# Reading a nanobody interface on a prolyl isomerase

The target was a peptidyl-prolyl cis-trans isomerase from Actinomycetota, possibly one domain of a larger protein. Such enzymes speed rotation about the peptide bond preceding proline.

Target sequence: MEAVSATSGQKPEIEFPDGPPPADLVITDLVVGDGAEAVPGGTVEVHYVGVEFDTGDEFDSSWGRGESIEFPLRGLIQGWQDGIPGMRVGGRRQLVIPPEQAYGPAGGGHRLSGKTLIFVIDLLATR

Starting nanobody: DVQLQASGGGSVQAGGSLRLSCVASQNVENFWHLGWYRQVPGSQRERVALITYIGIHYAGSVEGRFTISRDNAKNSIYLQMNNLKPEDSAVYYCRAQGLRSYWGQGTQVTVSS

Co-folded model of the target and the binder:
């Protein structure tokens, strides 16, 4: 029997959808947590991995050292600020973030400008 | 192989400021995490500040007083330390991390009361 309290402690594999990137933020709970709920403007402790939608290339992750990271949501890229509230501790959530909620349109000077990003985020704690 | 050269440490009175610099031998914008850590003899290194692609993290003990930044054109990472306290005294190390992790040799900061 798979209990709802089971959570993955391992770095996820991210599946790449066929077709064009979504126009808007897509939020998908891969595992629904049973702990405290993240709220707008709160602080979250996470493990995460981020890849480019188009190539699958990994560009950021906390998993390499096994150290989680605590972030205040305020000041993070907009897709995280919009996509994480409502997530509960113990959960795993996928965000597909359009450029407008990440690093802006192509030609903006950031390495990830114009890119749709896929994150998978484990919420370990929130306050 | 990536080499990191930290500098800017020194002695300062409580309430003073210092700016640490760390120059990398390769392009810093390709690393996932750029950060500063510190170590007091007999303790483990503690994370002080970290730049990631999604945002910036500060340890609670330095938030509001320290500012991490980078200059990609100079392959450099900085730590502006204001309102320094004696408990900020430590060896400060810069770190660049992607698939591999690289450390600078450290620079001593000493804050006297």
């Amino acid at each position: 029997m798979e209990a709802v309290s089971a959570t993955s402690g391992q770095k996820p594999e991210i599946e790449f959808p066929d077709g064009p990137p979504p126009a808007d933020l897509v939020i998908t709970d891969l595992v629904v947590g049973d702990g405290a709920e993240a709220v707008p403007g709160g602080t979250v402790e996470v493990h995460y991995v981020g890849v480019e939608f188009d190539t699958g290339d990994e560009f950021d992750s906390s998993w390499g050292r096994g150290e989680s990271i605590e972030f205040p949501l305020r000041g993070l890229i907009q897709g995280w600020q919009d996509g994480i509230p409502g997530m509960r501790v113990g959960g795993r959530r996928q965000l597909v973030i359009p450029p407008e909620q990440a690093y802006g349109p192509a030609g903006g000077g950031h390495r990830l400008s114009g890119k749709t990003l896929i994150f998978v985020i484990d919420l370990l704690a929130t306050r | 192989d990536v080499q990191l050269q930290a500098s800017g440490g020194g002695s300062v009175q409580a309430g003073g400021s210092l700016r640490l610099s760390c120059v990398a031998s390769q392009n810093v914008e390709n690393f996932w995490h750029l950060g500063w850590y510190r170590q007091v003899p007999g303790s483990q290194r503690e994370r002080v500040a970290l730049i990631t692609y999604i945002g910036i993290h500060y340890a609670g003990s330095v938030e509001g007083r320290f500012t991490i930044s980078r200059d990609n054109a100079k392959n450099s990472i900085y730590l502006q330390m204001n309102n320094l306290k004696p408990e900020d005294s430590a060896v400060y190390y810069c770190r660049a991390q992607g698939l591999r992790s690289y450390w600078g040799q450290g620079t001593q900061v000493t804050v006297s009361s």

The site combined a hydrophobic group (Phe71, Ile77, Trp80, Phe119) with polar residues (Tyr48, Asp60, Tyr103) and further charges at Arg65, Glu67 and Arg111. Both chains are numbered sequentially, with no antibody scheme.

Every structure and outcome here was computed, and none was measured. Each candidate carried one or more swaps in the nanobody and was compared with the parent sequence, the best design up to that point.

## 1. Position 54

Valine in place of Ile54, in CDR2, improved predicted binding. Isoleucine had packed against the target's Tyr48, Phe71, Trp80 and Phe119. Valine gave up Tyr48 but kept the other three, along with a backbone-to-backbone hydrogen bond to Ile77. The shorter side chain may have fitted this aromatic pocket more comfortably. This candidate became the parent sequence.

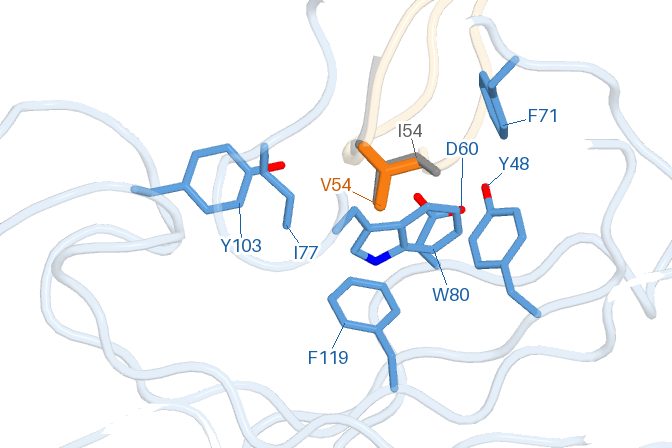
Valine in place of Ile54 near Tyr48, Phe71 and Trp80, with the old side chain gray, the new one orange and target residues blue. Dashes in these pictures mark polar contacts in a single prediction; the text counts only contacts that most of the models share.

## 2. Position 55

With tyrosine in place of Gly55, the candidate scored far below the parent sequence. This CDR2 glycine had only grazed the target's Phe71 and Leu76, and the variant could not be placed reliably. A ring may have needed room that was unavailable.

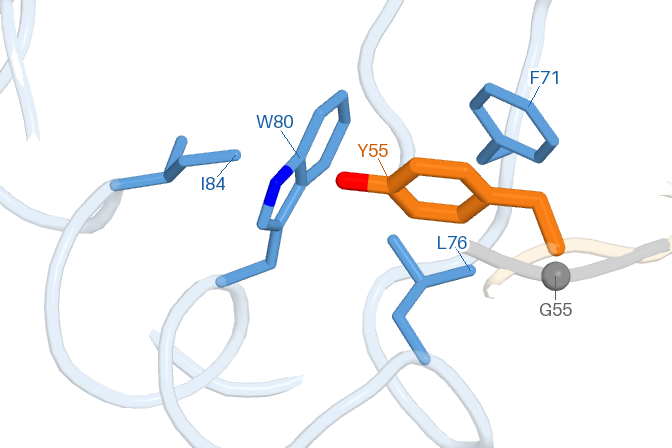
Tyrosine in place of Gly55, overlaid on the parent's pose near Phe71 and Leu76.

## 3. Position 54

Leucine in place of Val54 was predicted to destabilize the complex greatly. No dependable binding geometry emerged to replace valine's fit against the target's Phe71, Trp80 and Phe119. Valine and isoleucine both branch at the beta carbon, whereas leucine branches farther out, so shape probably mattered as well as hydrophobicity.

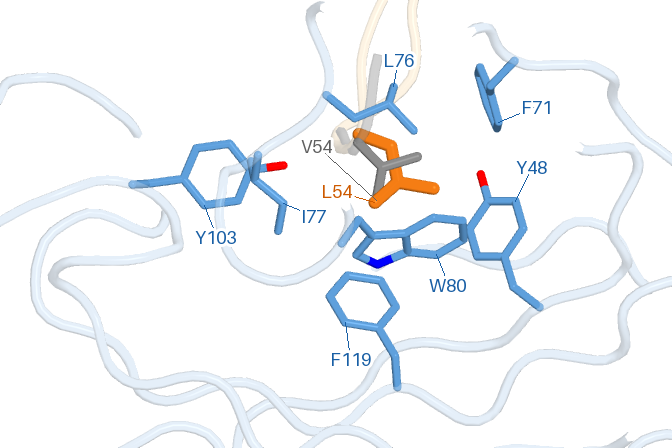
Leucine in place of Val54 among Phe71, Trp80 and Phe119.

## 4. Position 55

Tryptophan in place of Gly55 sent computed binding sharply down. The arrangement of the chains was uncertain, as with tyrosine. Glycine's light touch on the target's Phe71 and Leu76 apparently did not signal a cavity to fill.

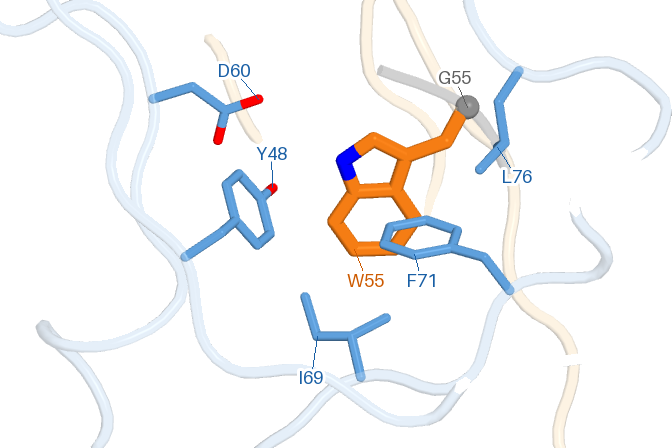
Tryptophan in place of Gly55, overlaid on the parent's pose near Ile69, Phe71 and Leu76.

## 5. Position 52

Isoleucine in place of Thr52, in CDR2, made predicted binding much weaker. Threonine had rested against the target's Phe71, while the variant had no trustworthy pose. Isoleucine keeps the branching but adds bulk and removes a hydroxyl, and either difference could have mattered.

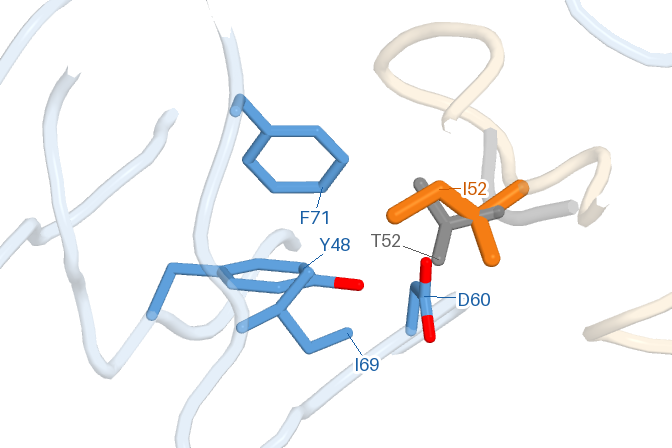
Isoleucine in place of Thr52 near Tyr48, Asp60 and Phe71.

## 6. Position 50

Asparagine in place of Leu50 greatly reduced predicted binding. This CDR2 leucine had only brushed the target's Ile69, yet the variant's position on the target was unresolved. So slight a contact did not explain the loss; leucine may have helped support the nanobody's own binding surface.

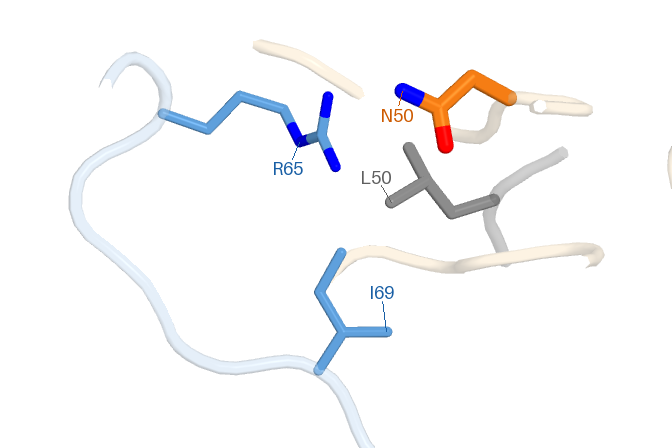
Asparagine in place of Leu50 near Arg65 and Ile69.

## 7. Position 52

The candidate with tyrosine in place of Thr52 scored far below its parent. Threonine's packing on the target's Phe71 gave way to an uncertain model. Tyrosine has a hydroxyl too, but on a much larger frame. Together with isoleucine, it suggested that space here was tight.

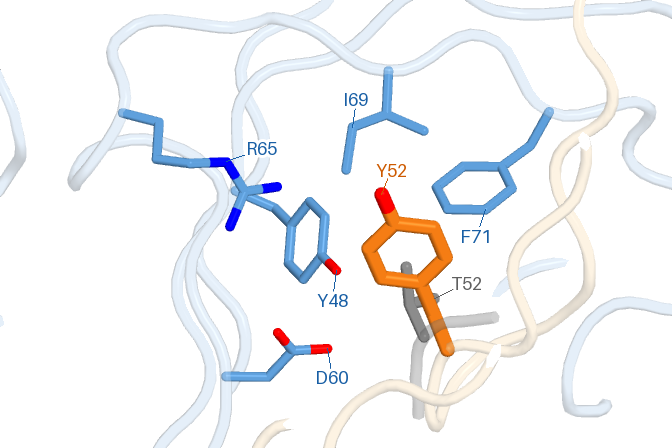
Tyrosine in place of Thr52 near Asp60, Ile69 and Phe71.

## 8. Position 53

Predicted binding was much weaker with leucine in place of Tyr53, in CDR2. Tyrosine had packed on the target's Phe59, Asp60 and Leu112, hydrogen-bonded to Arg111, and used its backbone to bond with Asp60 and Tyr103. The variant yielded no reliable complex. A branched side chain with no polar group may have suited these partly polar surroundings poorly.

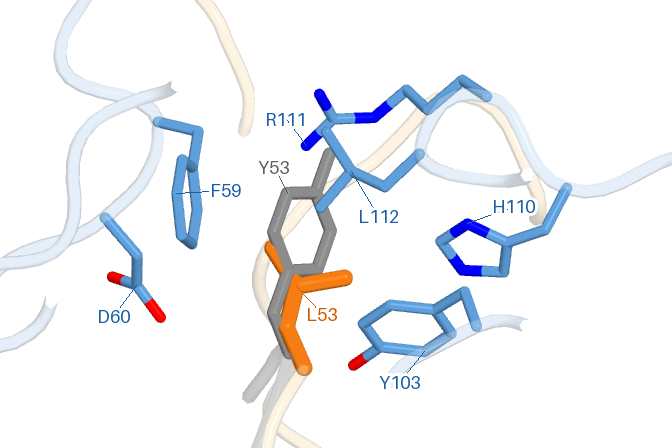
Leucine in place of Tyr53 near Phe59, Asp60, Arg111 and Leu112.

## 9. Position 50

Phenylalanine in place of Leu50 was predicted to destabilize the complex substantially. The ring packed on the target's Ile69, which leucine had scarcely reached, but the nanobody's His57 lost its packing on Phe71. The added bulk may have gained one contact by disturbing its neighbours.

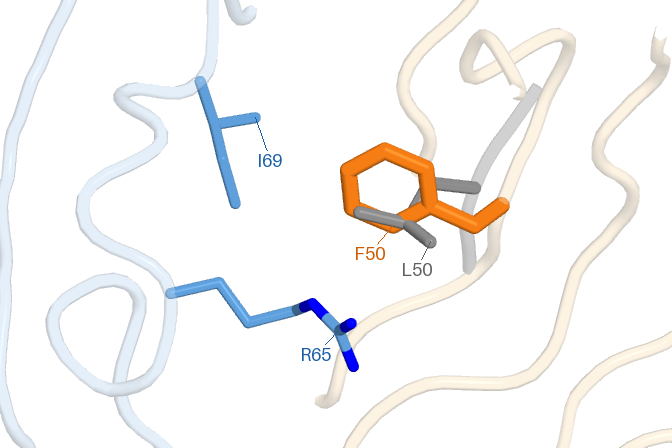
Phenylalanine in place of Leu50 near Arg65 and Ile69.

## 10. Position 101

With glutamate in place of Ser101, in CDR3, computed binding went up. Serine had made no lasting contact, whereas glutamate formed a salt bridge with the target's Arg65. That arginine also lay near the nanobody's Arg95, so the negative charge plausibly eased their repulsion. The swap joined Val54 in the parent sequence.

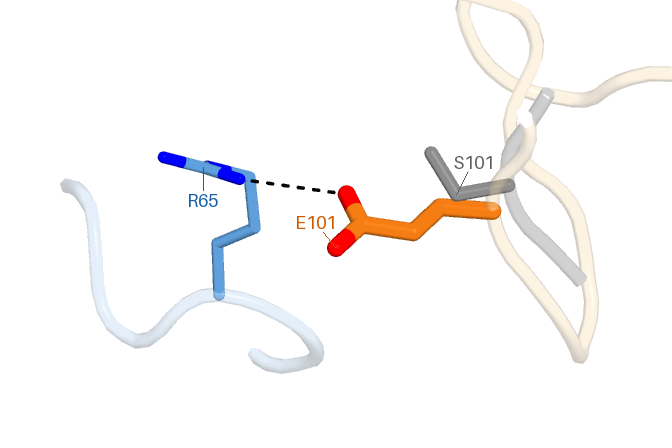
Glutamate in place of Ser101 near Arg65.

## 11. Positions 29, 53 and 98

This candidate had aspartate in place of Glu29, serine in place of Tyr53 and arginine in place of Gly98. Predicted binding was stronger, and all three swaps were carried forward.

In CDR1, Glu29 had barely reached the target's Arg111; aspartate packed against it and added a backbone hydrogen bond. Ser53 gave up tyrosine's contacts with the target's His110, Arg111 and Leu112, but kept the packing on Phe59 and Asp60 and both backbone bonds, and its hydroxyl bonded to Asp60. Position 98, in CDR3, made no steady contact before or after. Elsewhere, the nanobody's His33 lost a bond to the target's Ser61 backbone. No single swap could be credited, although the ring at 53 was evidently dispensable in this combination.

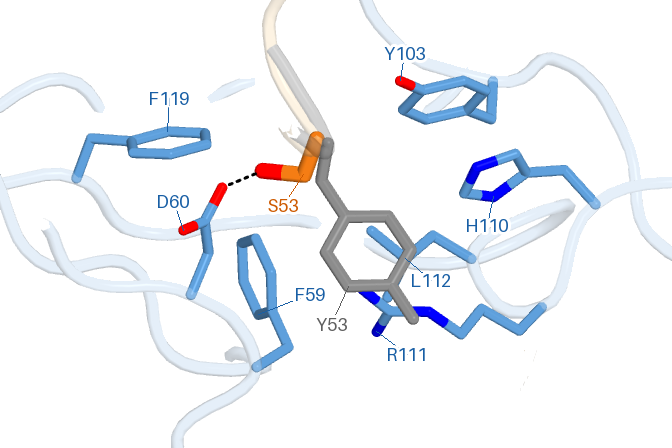
Serine in place of Tyr53 near Phe59, Asp60, Tyr103 and Arg111.

## 12. Positions 31, 55 and 95

Glycine in place of Phe31, alanine in place of Gly55 and lysine in place of Arg95 together reduced predicted binding greatly. In the parent, Phe31 in CDR1 had skimmed the target's Arg111, Gly55 had grazed Phe71 and Leu76, and Arg95 had packed on Arg65 despite their like charges. The variant found no dependable placement. Position 55 may need glycine's size or backbone freedom, but the other swaps could equally have been responsible.

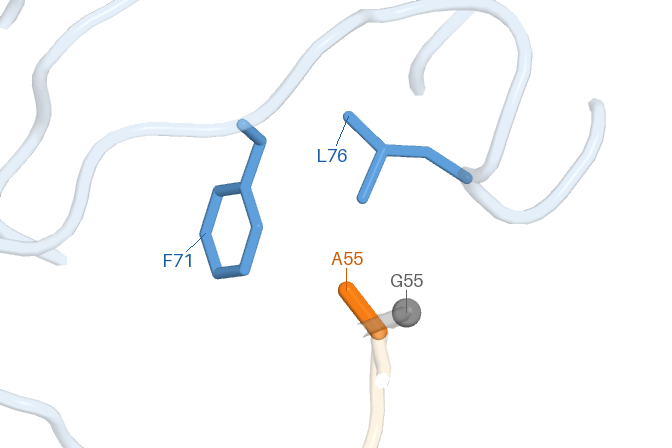
Alanine in place of Gly55 near Phe71 and Leu76.

## 13. Positions 52, 53 and 54

With asparagine in place of Thr52, glycine in place of Ser53 and isoleucine in place of Val54, computed binding fell steeply. These CDR2 positions had contacted the target's Phe71, Asp60 and aromatic pocket, respectively, and the new complex was too uncertain to interpret. Isoleucine had been accommodated in the starting design, which cast suspicion on the other swaps or the combination, without isolating a cause.

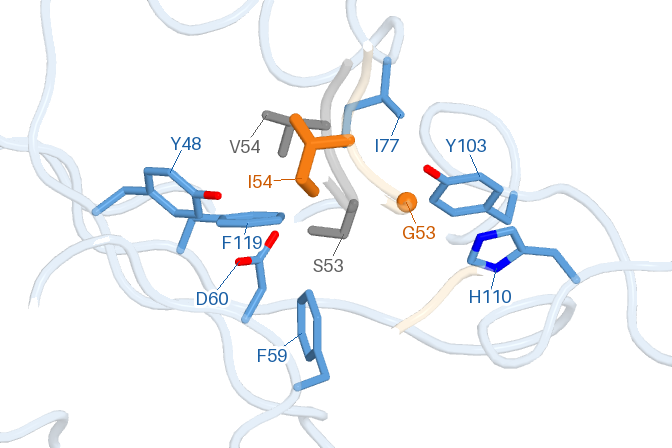
Isoleucine in place of Val54 and glycine in place of Ser53, overlaid on the parent's pose near Asp60, Ile77 and Phe119.

## 14. Position 33

Lysine in place of His33, in CDR1, scored far below the parent sequence. Histidine had hydrogen-bonded to the target's Tyr48 and Asp60. Lysine made a salt bridge with Asp60 and a bond to the Ser61 backbone, but lost Tyr48, and the nanobody's Asp29 lost its backbone bond to Arg111. The new charge pair apparently could not replace histidine's two-partner fit.

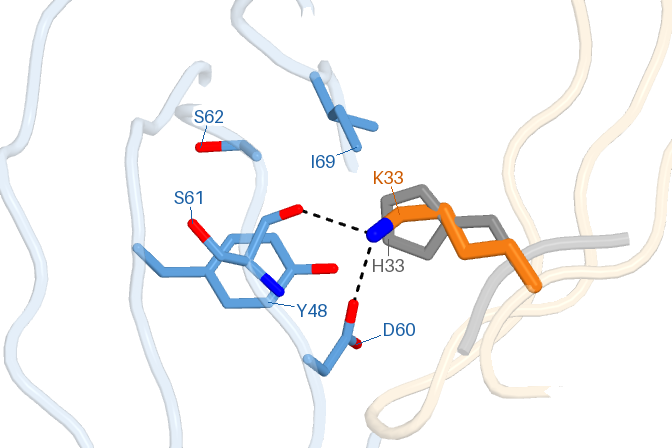
Lysine in place of His33 near Tyr48, Asp60 and Ser61.

## 15. Position 57

Tryptophan in place of His57, in CDR2, made predicted binding far weaker. It kept histidine's packing on the target's Ile69 and Phe71 and the bond to the Glu70 backbone, and added packing on Glu70. The nanobody's Asp29 also gained a salt bridge with Arg111, and its Glu101 packed on Arg65. These contacts did not account for the decline.

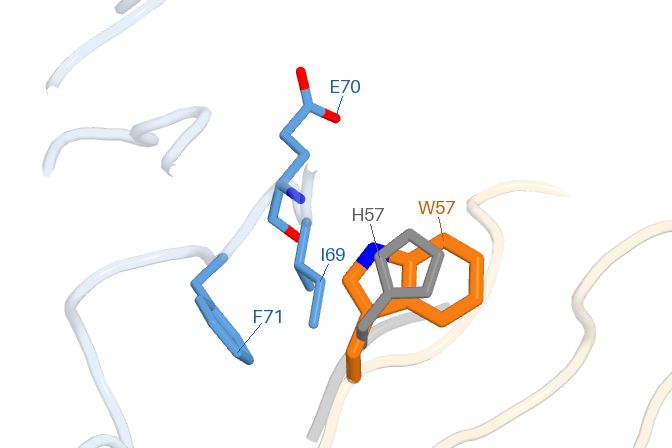
Tryptophan in place of His57 near Ile69, Glu70 and Phe71.

## 16. Positions 29, 33 and 56

Tryptophan in place of Asp29, tyrosine in place of His33 and valine in place of Ile56 were together predicted to destabilize the complex severely.

Trp29 spread across the target's Gly109, His110 and Arg111 but lacked aspartate's backbone bond. Tyr33 bonded to Asp60, Arg65 and the Ser61 backbone while losing Tyr48, as lysine had. Val56, in CDR2, still grazed Phe71 but no longer Pro72. Elsewhere, the nanobody's Glu101 lost its salt bridge, its Trp32 stopped packing on Asp60, and its framework Arg47 came near the like-charged Arg65. A disrupted polar network was a plausible cause, though no one swap could be blamed.

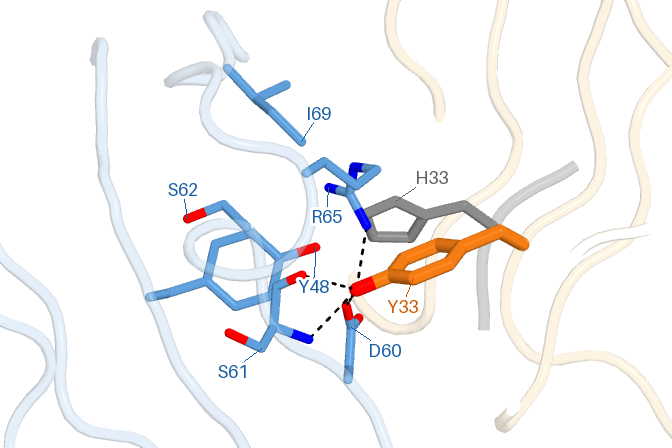
Tyrosine in place of His33 near Tyr48, Asp60, Ser61 and Arg65.

## The resulting design and its interface

Candidate 11 was the best overall, carrying Asp29, Ser53, Val54, Arg98 and Glu101. Its predicted binding was far stronger than that of the starting nanobody, and its interface was modelled with confidence.

Final sequence: DVQLQASGGGSVQAGGSLRLSCVASQNVDNFWHLGWYRQVPGSQRERVALITSVGIHYAGSVEGRFTISRDNAKNSIYLQMNNLKPEDSAVYYCRAQRLREYWGQGTQVTVSS

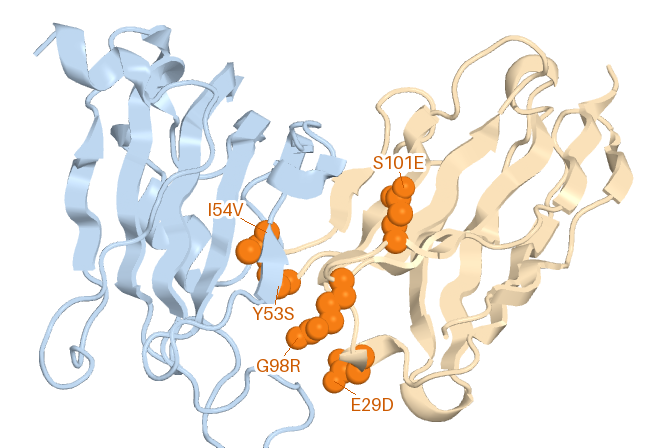
The whole final complex, with the target pale blue, the nanobody pale orange and side chains that differ from the start as orange spheres.

The predictions favored a compact CDR2. Position 54 was best served by small, beta-branched valine, packed against the target's Phe71, Ile77, Trp80 and Phe119. Beside it, they favored threonine at 52, glycine at 55 and a hydroxyl-bearing residue at 53, whose backbone bonded to the target's Asp60 and Tyr103. Leu50 and His57 outperformed their replacements.

Around that core, they favored His33 bridging the target's Tyr48 and Asp60, and an acidic residue at 101 facing Arg65. The nanobody's Trp32 lay along target residues 58 to 60, its Arg47 paired with Glu67, and its Asp29 met Arg111, although none of these was tested alone.

The predictions disfavored added bulk at nanobody positions 50, 52, 55 and 57, asparagine at 50, leucine at 53 or 54, and lysine at 33. Extra contacts alone were a poor guide to computed binding.